Interviewer: A tryptophan on a helix marks this site on RutF, a flavin reductase family NADH-FMN oxidoreductase from Actinomycetes.

The target sequence is: MSGLPDQHSDQHSRDHADQHADPDAAAAAFQSIAAGVAVASTRWRGVDHAITVTSYTWVSREPPVLLVCVHEDARFLDAVEEAGVWGLSLLPDSARAVANWLATPGRPARGQLDRVPHQAGPVTGVPLLDGCLATFECRTTAVHPAGDHAVVLGLVVGLGQSPTGPSTKPLVRFARSYHALV

The starting minibinder, 68 residues long, is: MDYFQFNINEEKAEEFIKEIETKMGFELVKREDKDGESKLVFKIIDKNYDFKELDKVLEKFPDIALTI

How do they meet?

Designer: The structures, and every verdict on whether a mutation helps, hurts or leaves binding alone, are computed rather than measured. The binder's first strand and second helix lie against the target helix carrying that tryptophan, W101. The binder's tail runs along target R173, R176 and Y178. Each candidate is made from the best design so far, the baseline, and compared with it.

Interviewer: What does D55Y do in the second helix?

Designer: It ranks far worse. The aspartate hydrogen bonds to the backbone of target R96 and A97, whereas the tyrosine variant cannot be placed reliably. A small carboxylate suits the exposed amides at the start of a helix, and a bulky ring probably cannot substitute.

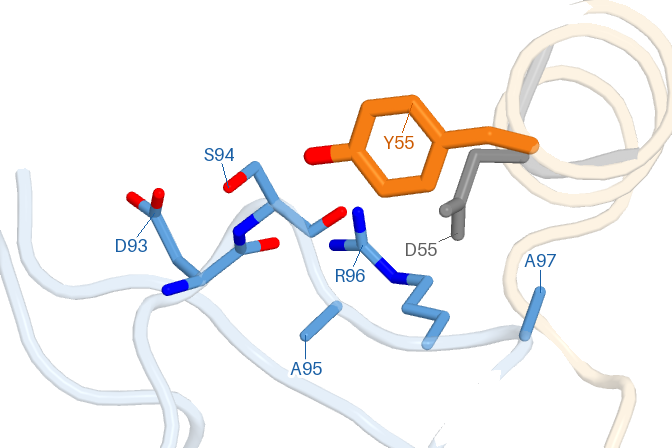
D55Y overlaid on the earlier pose near target D93 to A97, with the old side chain gray, the new one orange and target residues blue. Each close-up shows one of several predicted models, with close polar atoms joined by dashes; only those that persist from model to model count as bonds in the text.

Interviewer: And K47R, in a binder loop?

Designer: Predicted affinity is about the same, so the baseline stays. Either residue makes a backbone hydrogen bond to target R115, an interaction that needs no particular side chain.

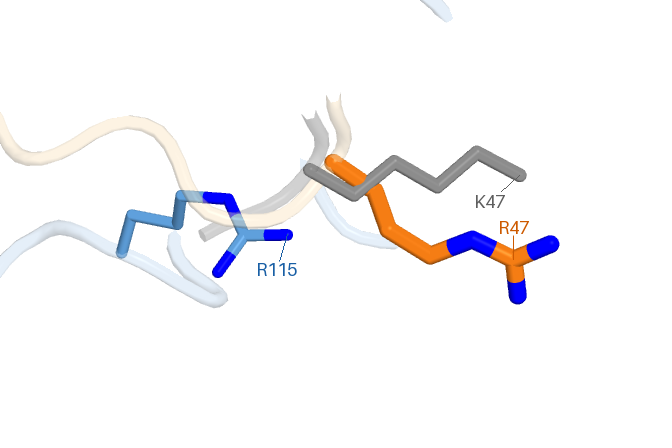
K47R beside target R115.

Interviewer: What about D55H?

Designer: This is expected to be a far weaker binder. No dependable arrangement replaces the aspartate's hold on the target backbone. Histidine can hydrogen bond, but presumably has an unsuitable shape and charge here.

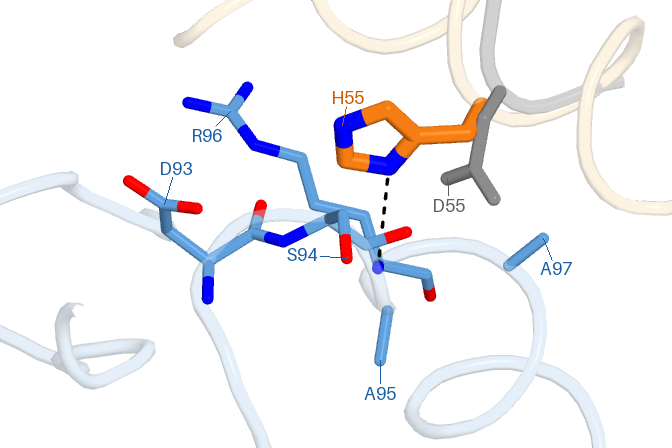
D55H with target D93 to A97.

Interviewer: How does Y3F+F51I fare, in the first strand and second helix?

Designer: It ranks worse. Binder F51 nestles among target A97, V98, W101 and V116, while isoleucine reaches only A97 and V98. Position 3 stays peripheral. Losing the large ring at 51 is the likelier cause, though the mutations are not separated.

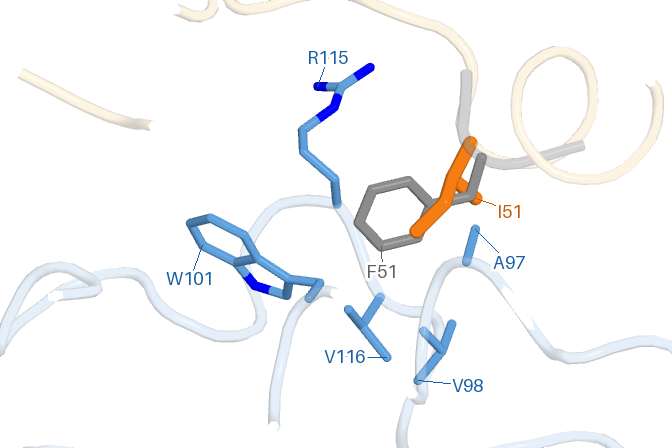
F51I among target A97, V98, W101, R115 and V116.

Interviewer: And E37D+A65D, in the third strand and tail?

Designer: The ranking hardly moves, and neither is kept. Binder D37 preserves the salt bridge to target R176, and D65 adds bridges to R173 and R176 where alanine only rested against R176. However, binder L66 loses its backbone bond to R176, and I68 leaves target T52 and V53. The gains and losses may cancel.

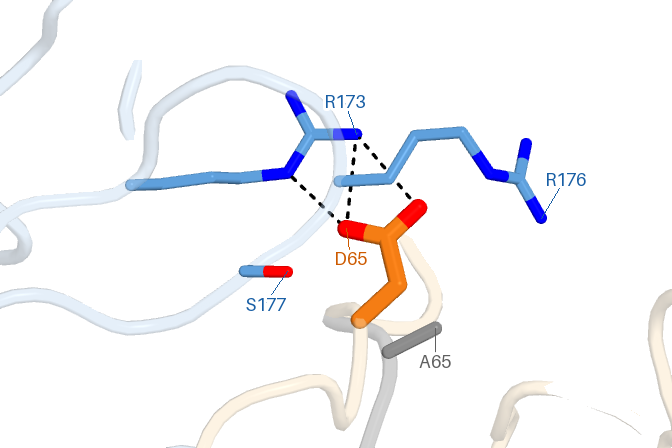
A65D near target R173, R176 and S177.

Interviewer: What comes of Y49I+I64L, both in loops?

Designer: Predicted affinity is higher, making this the baseline. Binder residue 49 switches from target R115 to W101, a good partner for an aliphatic side chain, while residue 64 stays against target Y178. Binder L66 also gains target T52, though D2 and F6 lose contacts. A better hydrophobic fit is plausible, but neither mutation can take sole credit.

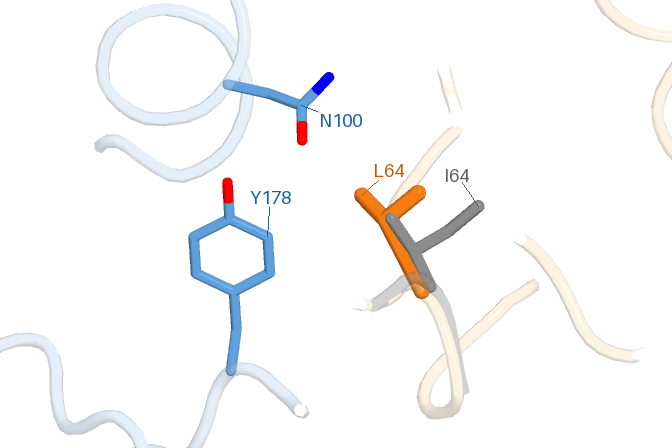
I64L with target N100 and Y178.

Interviewer: What does Y3R do in the first strand?

Designer: It ranks better and is carried forward. Arginine, like tyrosine, only grazes target W101 and T104, so the contacts do not explain the gain.

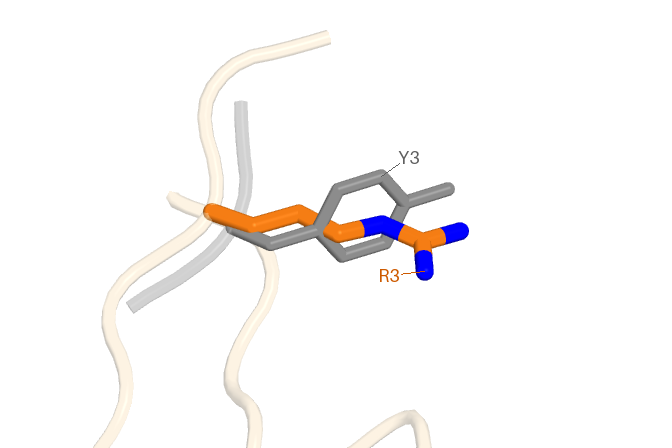
Y3R, with no target residue near enough to draw.

Interviewer: How about D55N?

Designer: Predicted affinity is lower. Asparagine bonds to the backbone of target S94 and R96 instead of R96 and A97, and a new salt bridge from binder E59 to R96 does not compensate. Since the size is nearly unchanged, the aspartate's charge probably matters.

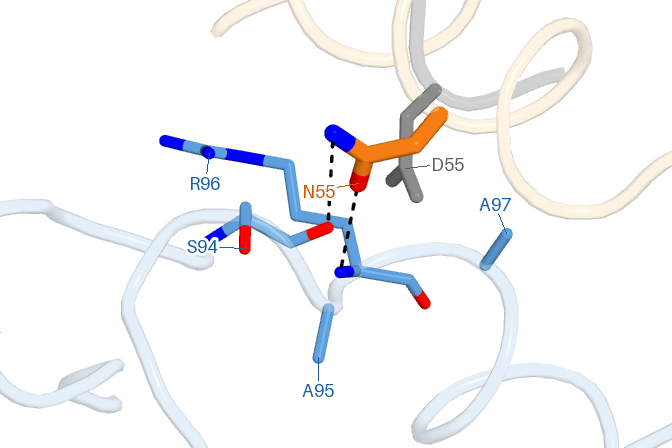
D55N beside target S94 to A97.

Interviewer: And E37I+E59D, in the third strand and second helix?

Designer: That candidate ranks far worse. Isoleucine gives up the salt bridge to target R176, and the binder's tail loses some contacts. Binder D59 forms a bridge to target R96, which the glutamate scarcely reached. I suspect the missing charge at 37, without being able to isolate it.

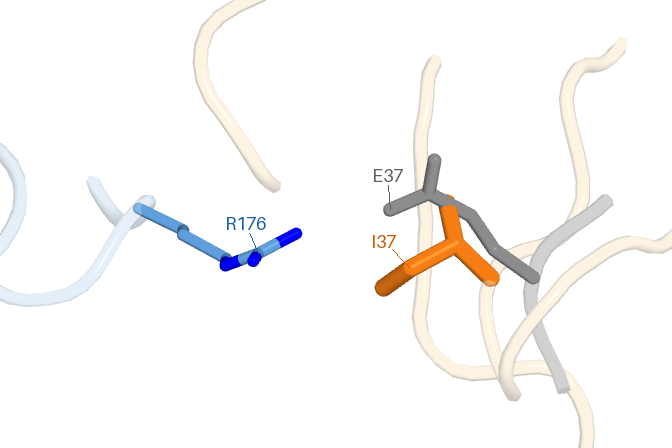
E37I near target R176.

Interviewer: What happens with F4W+L64T, in the first strand and tail?

Designer: A far weaker binder is expected. In the baseline, F4 lies against target N100 and W101, and L64 against target Y178; the variant has no trustworthy placement. Crowding at 4 or lost hydrophobic surface at 64 could be responsible.

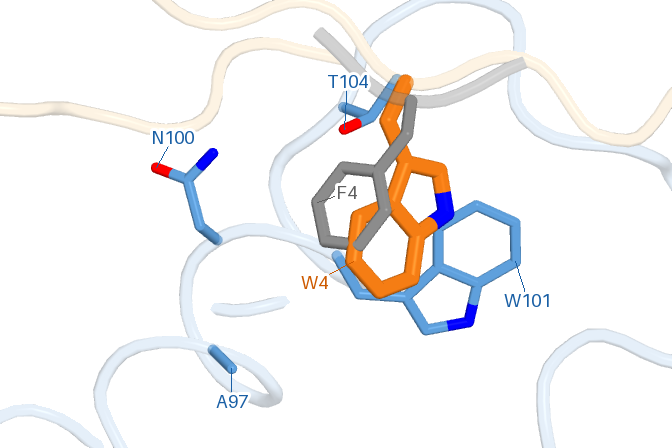
F4W overlaid on the earlier pose, with target A97, N100, W101 and T104.

Interviewer: And F4E?

Designer: It ranks about level, leaving the baseline unchanged. Glutamate still leans on target W101, and hydrogen bonds to its backbone and to N100. These polar contacts seem to make up for the lost ring.

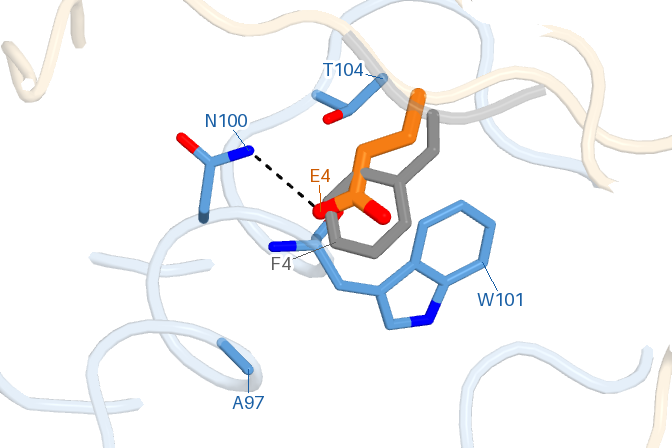
F4E with target A97, N100, W101 and T104.

Interviewer: What about Q5E+L54A, in the first strand and second helix?

Designer: Predicted affinity is far lower. Binder Q5 makes backbone hydrogen bonds to target N100 and T104, and binder L54 covers target A97, but the variant yields no convincing complex. Alanine may leave a hollow, or the new charge may be unwelcome.

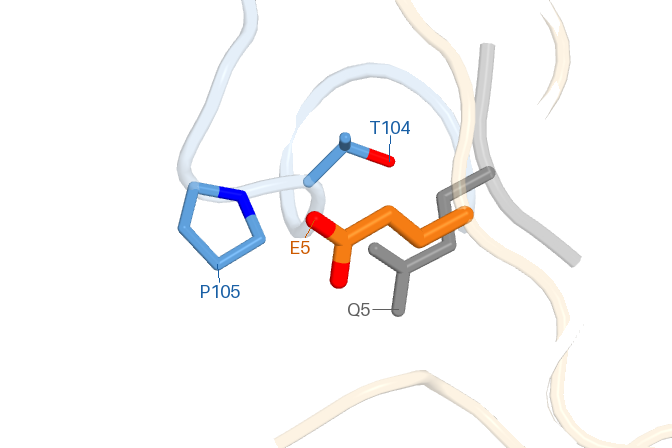
Q5E beside target T104 and P105.

Interviewer: How does T67D do in the tail?

Designer: It ranks worse. Threonine hardly meets target R176, while aspartate forms a salt bridge with it, so the contacts leave the decline unexplained. An added charge pair is no guarantee of improvement.

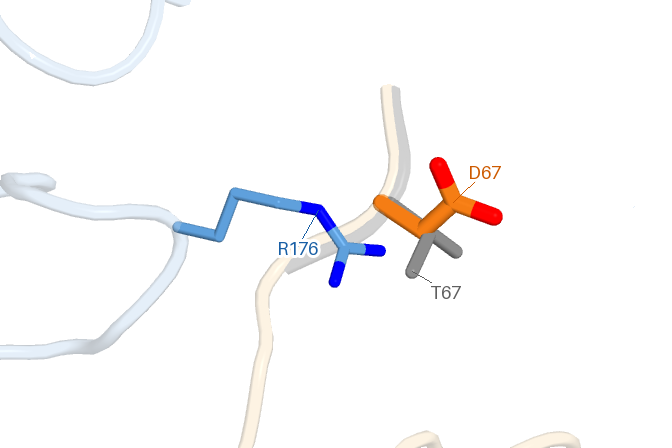
T67D beside target R176.

Interviewer: And the loop mutations K47L+A65V?

Designer: Predicted affinity is essentially unchanged, and neither is adopted. Leucine trades the backbone bond to target R115 for contact with W101, P108 and G111. Valine sits against target R176 as alanine does, while binder L66 loses its hold on T52 and its hydrogen bond to R173. It may be an even exchange.

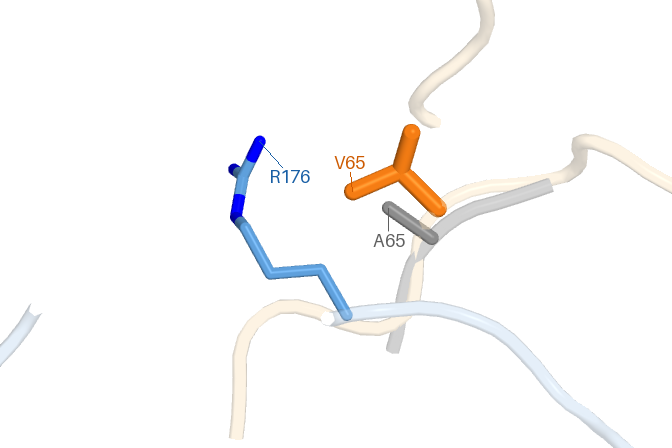
A65V next to target R176.

Interviewer: What does F4I give?

Designer: It is expected to be a weaker binder. Isoleucine keeps target W101 but loses N100. Phenylalanine and glutamate each engage both, which suggests that spanning them matters more than being hydrophobic.

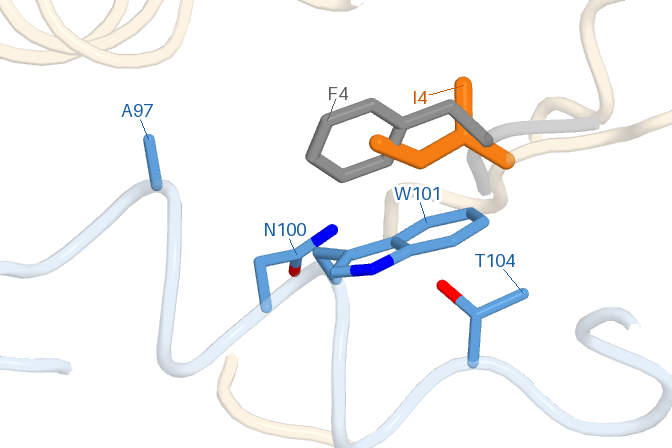
F4I with target A97, N100, W101 and T104.

Interviewer: How about E37P+L58V, in the third strand and second helix?

Designer: The pair ranks far worse. Binder E37 pairs with target R176, and L58 rests on target R96 and A97; with these mutations, the binding position is uncertain. Proline removes the charge and may distort the strand, while valine shortens the helix's reach.

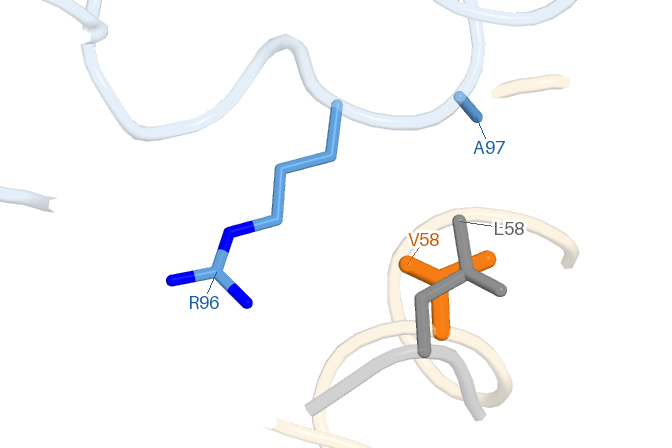
L58V near target R96 and A97.

Interviewer: And N48F+L58V, which includes a loop position?

Designer: Here predicted affinity is much lower. Phenylalanine loses the hydrogen bond that binder N48 makes to target R115, and valine only brushes target R96 and A97. Both candidates containing L58V fare badly, which casts suspicion on it, but it never appears alone.

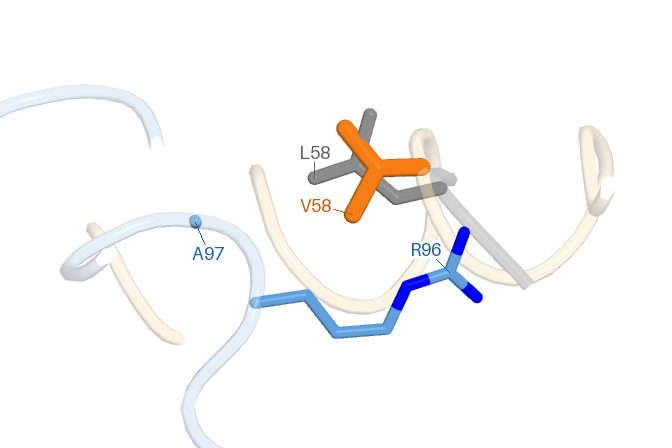
L58V with target R96 and A97.

Interviewer: What comes of F4E+K47E?

Designer: It ranks better and becomes the baseline. Binder E4 again replaces the ring with hydrogen bonds to target N100 and the W101 backbone, while E47 gives up the backbone bond to target R115 and only skims it. Since F4E alone is neutral, K47E appears to contribute, by itself or together with E4. Longer-range attraction to R115 is one possible reason.

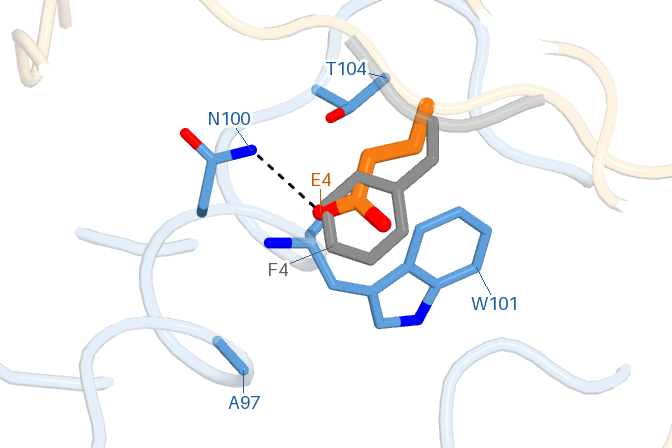
F4E among target A97, N100, W101 and T104.

Interviewer: Which design is best overall?

Designer: The one carrying Y3R+F4E+K47E+Y49I+I64L. It ranks far better than the start, and its interface is predicted with confidence.

Its sequence is: MDREQFNINEEKAEEFIKEIETKMGFELVKREDKDGESKLVFKIIDENIDFKELDKVLEKFPDLALTI

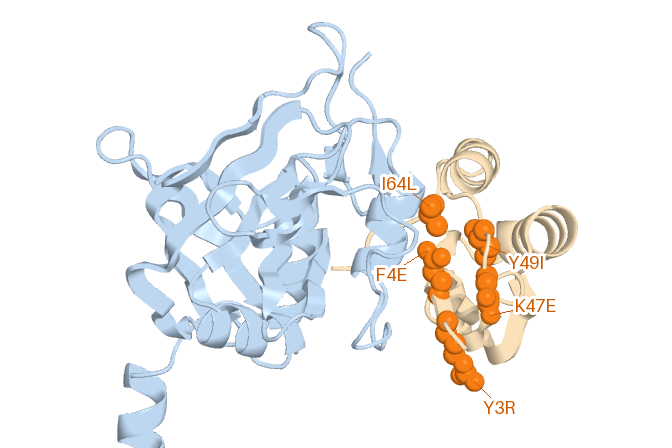
The whole final complex, with the target pale blue, the binder pale orange and side chains that differ from the start as orange spheres.

Interviewer: So what does this target want from a binder?

Designer: The predictions favor aspartate at binder position 55, against the backbone of target R96 and A97. Around it they favor F51, L54 and L58 as hydrophobic cover for that helix, though this evidence comes from paired mutations. Binder position 4 does best reaching both target N100 and W101, with phenylalanine or glutamate, while Q5 supplies backbone bonds alongside. Arginine at 3 is favored for unclear reasons, as are two pairs, E4 with E47 and I49 with L64.

Across the site, the favored designs keep an acid at binder position 37 for target R176, and a hydrophobic tail, with L64 and L66 on target Y178 and I68 on target T52 and V53. The predictions argue against replacing D55, shrinking the second helix's hydrophobic side chains, or putting isoleucine at 4. They also caution against giving up the hydrogen bond from N48, and show no benefit from adding acids to the tail just to make more salt bridges.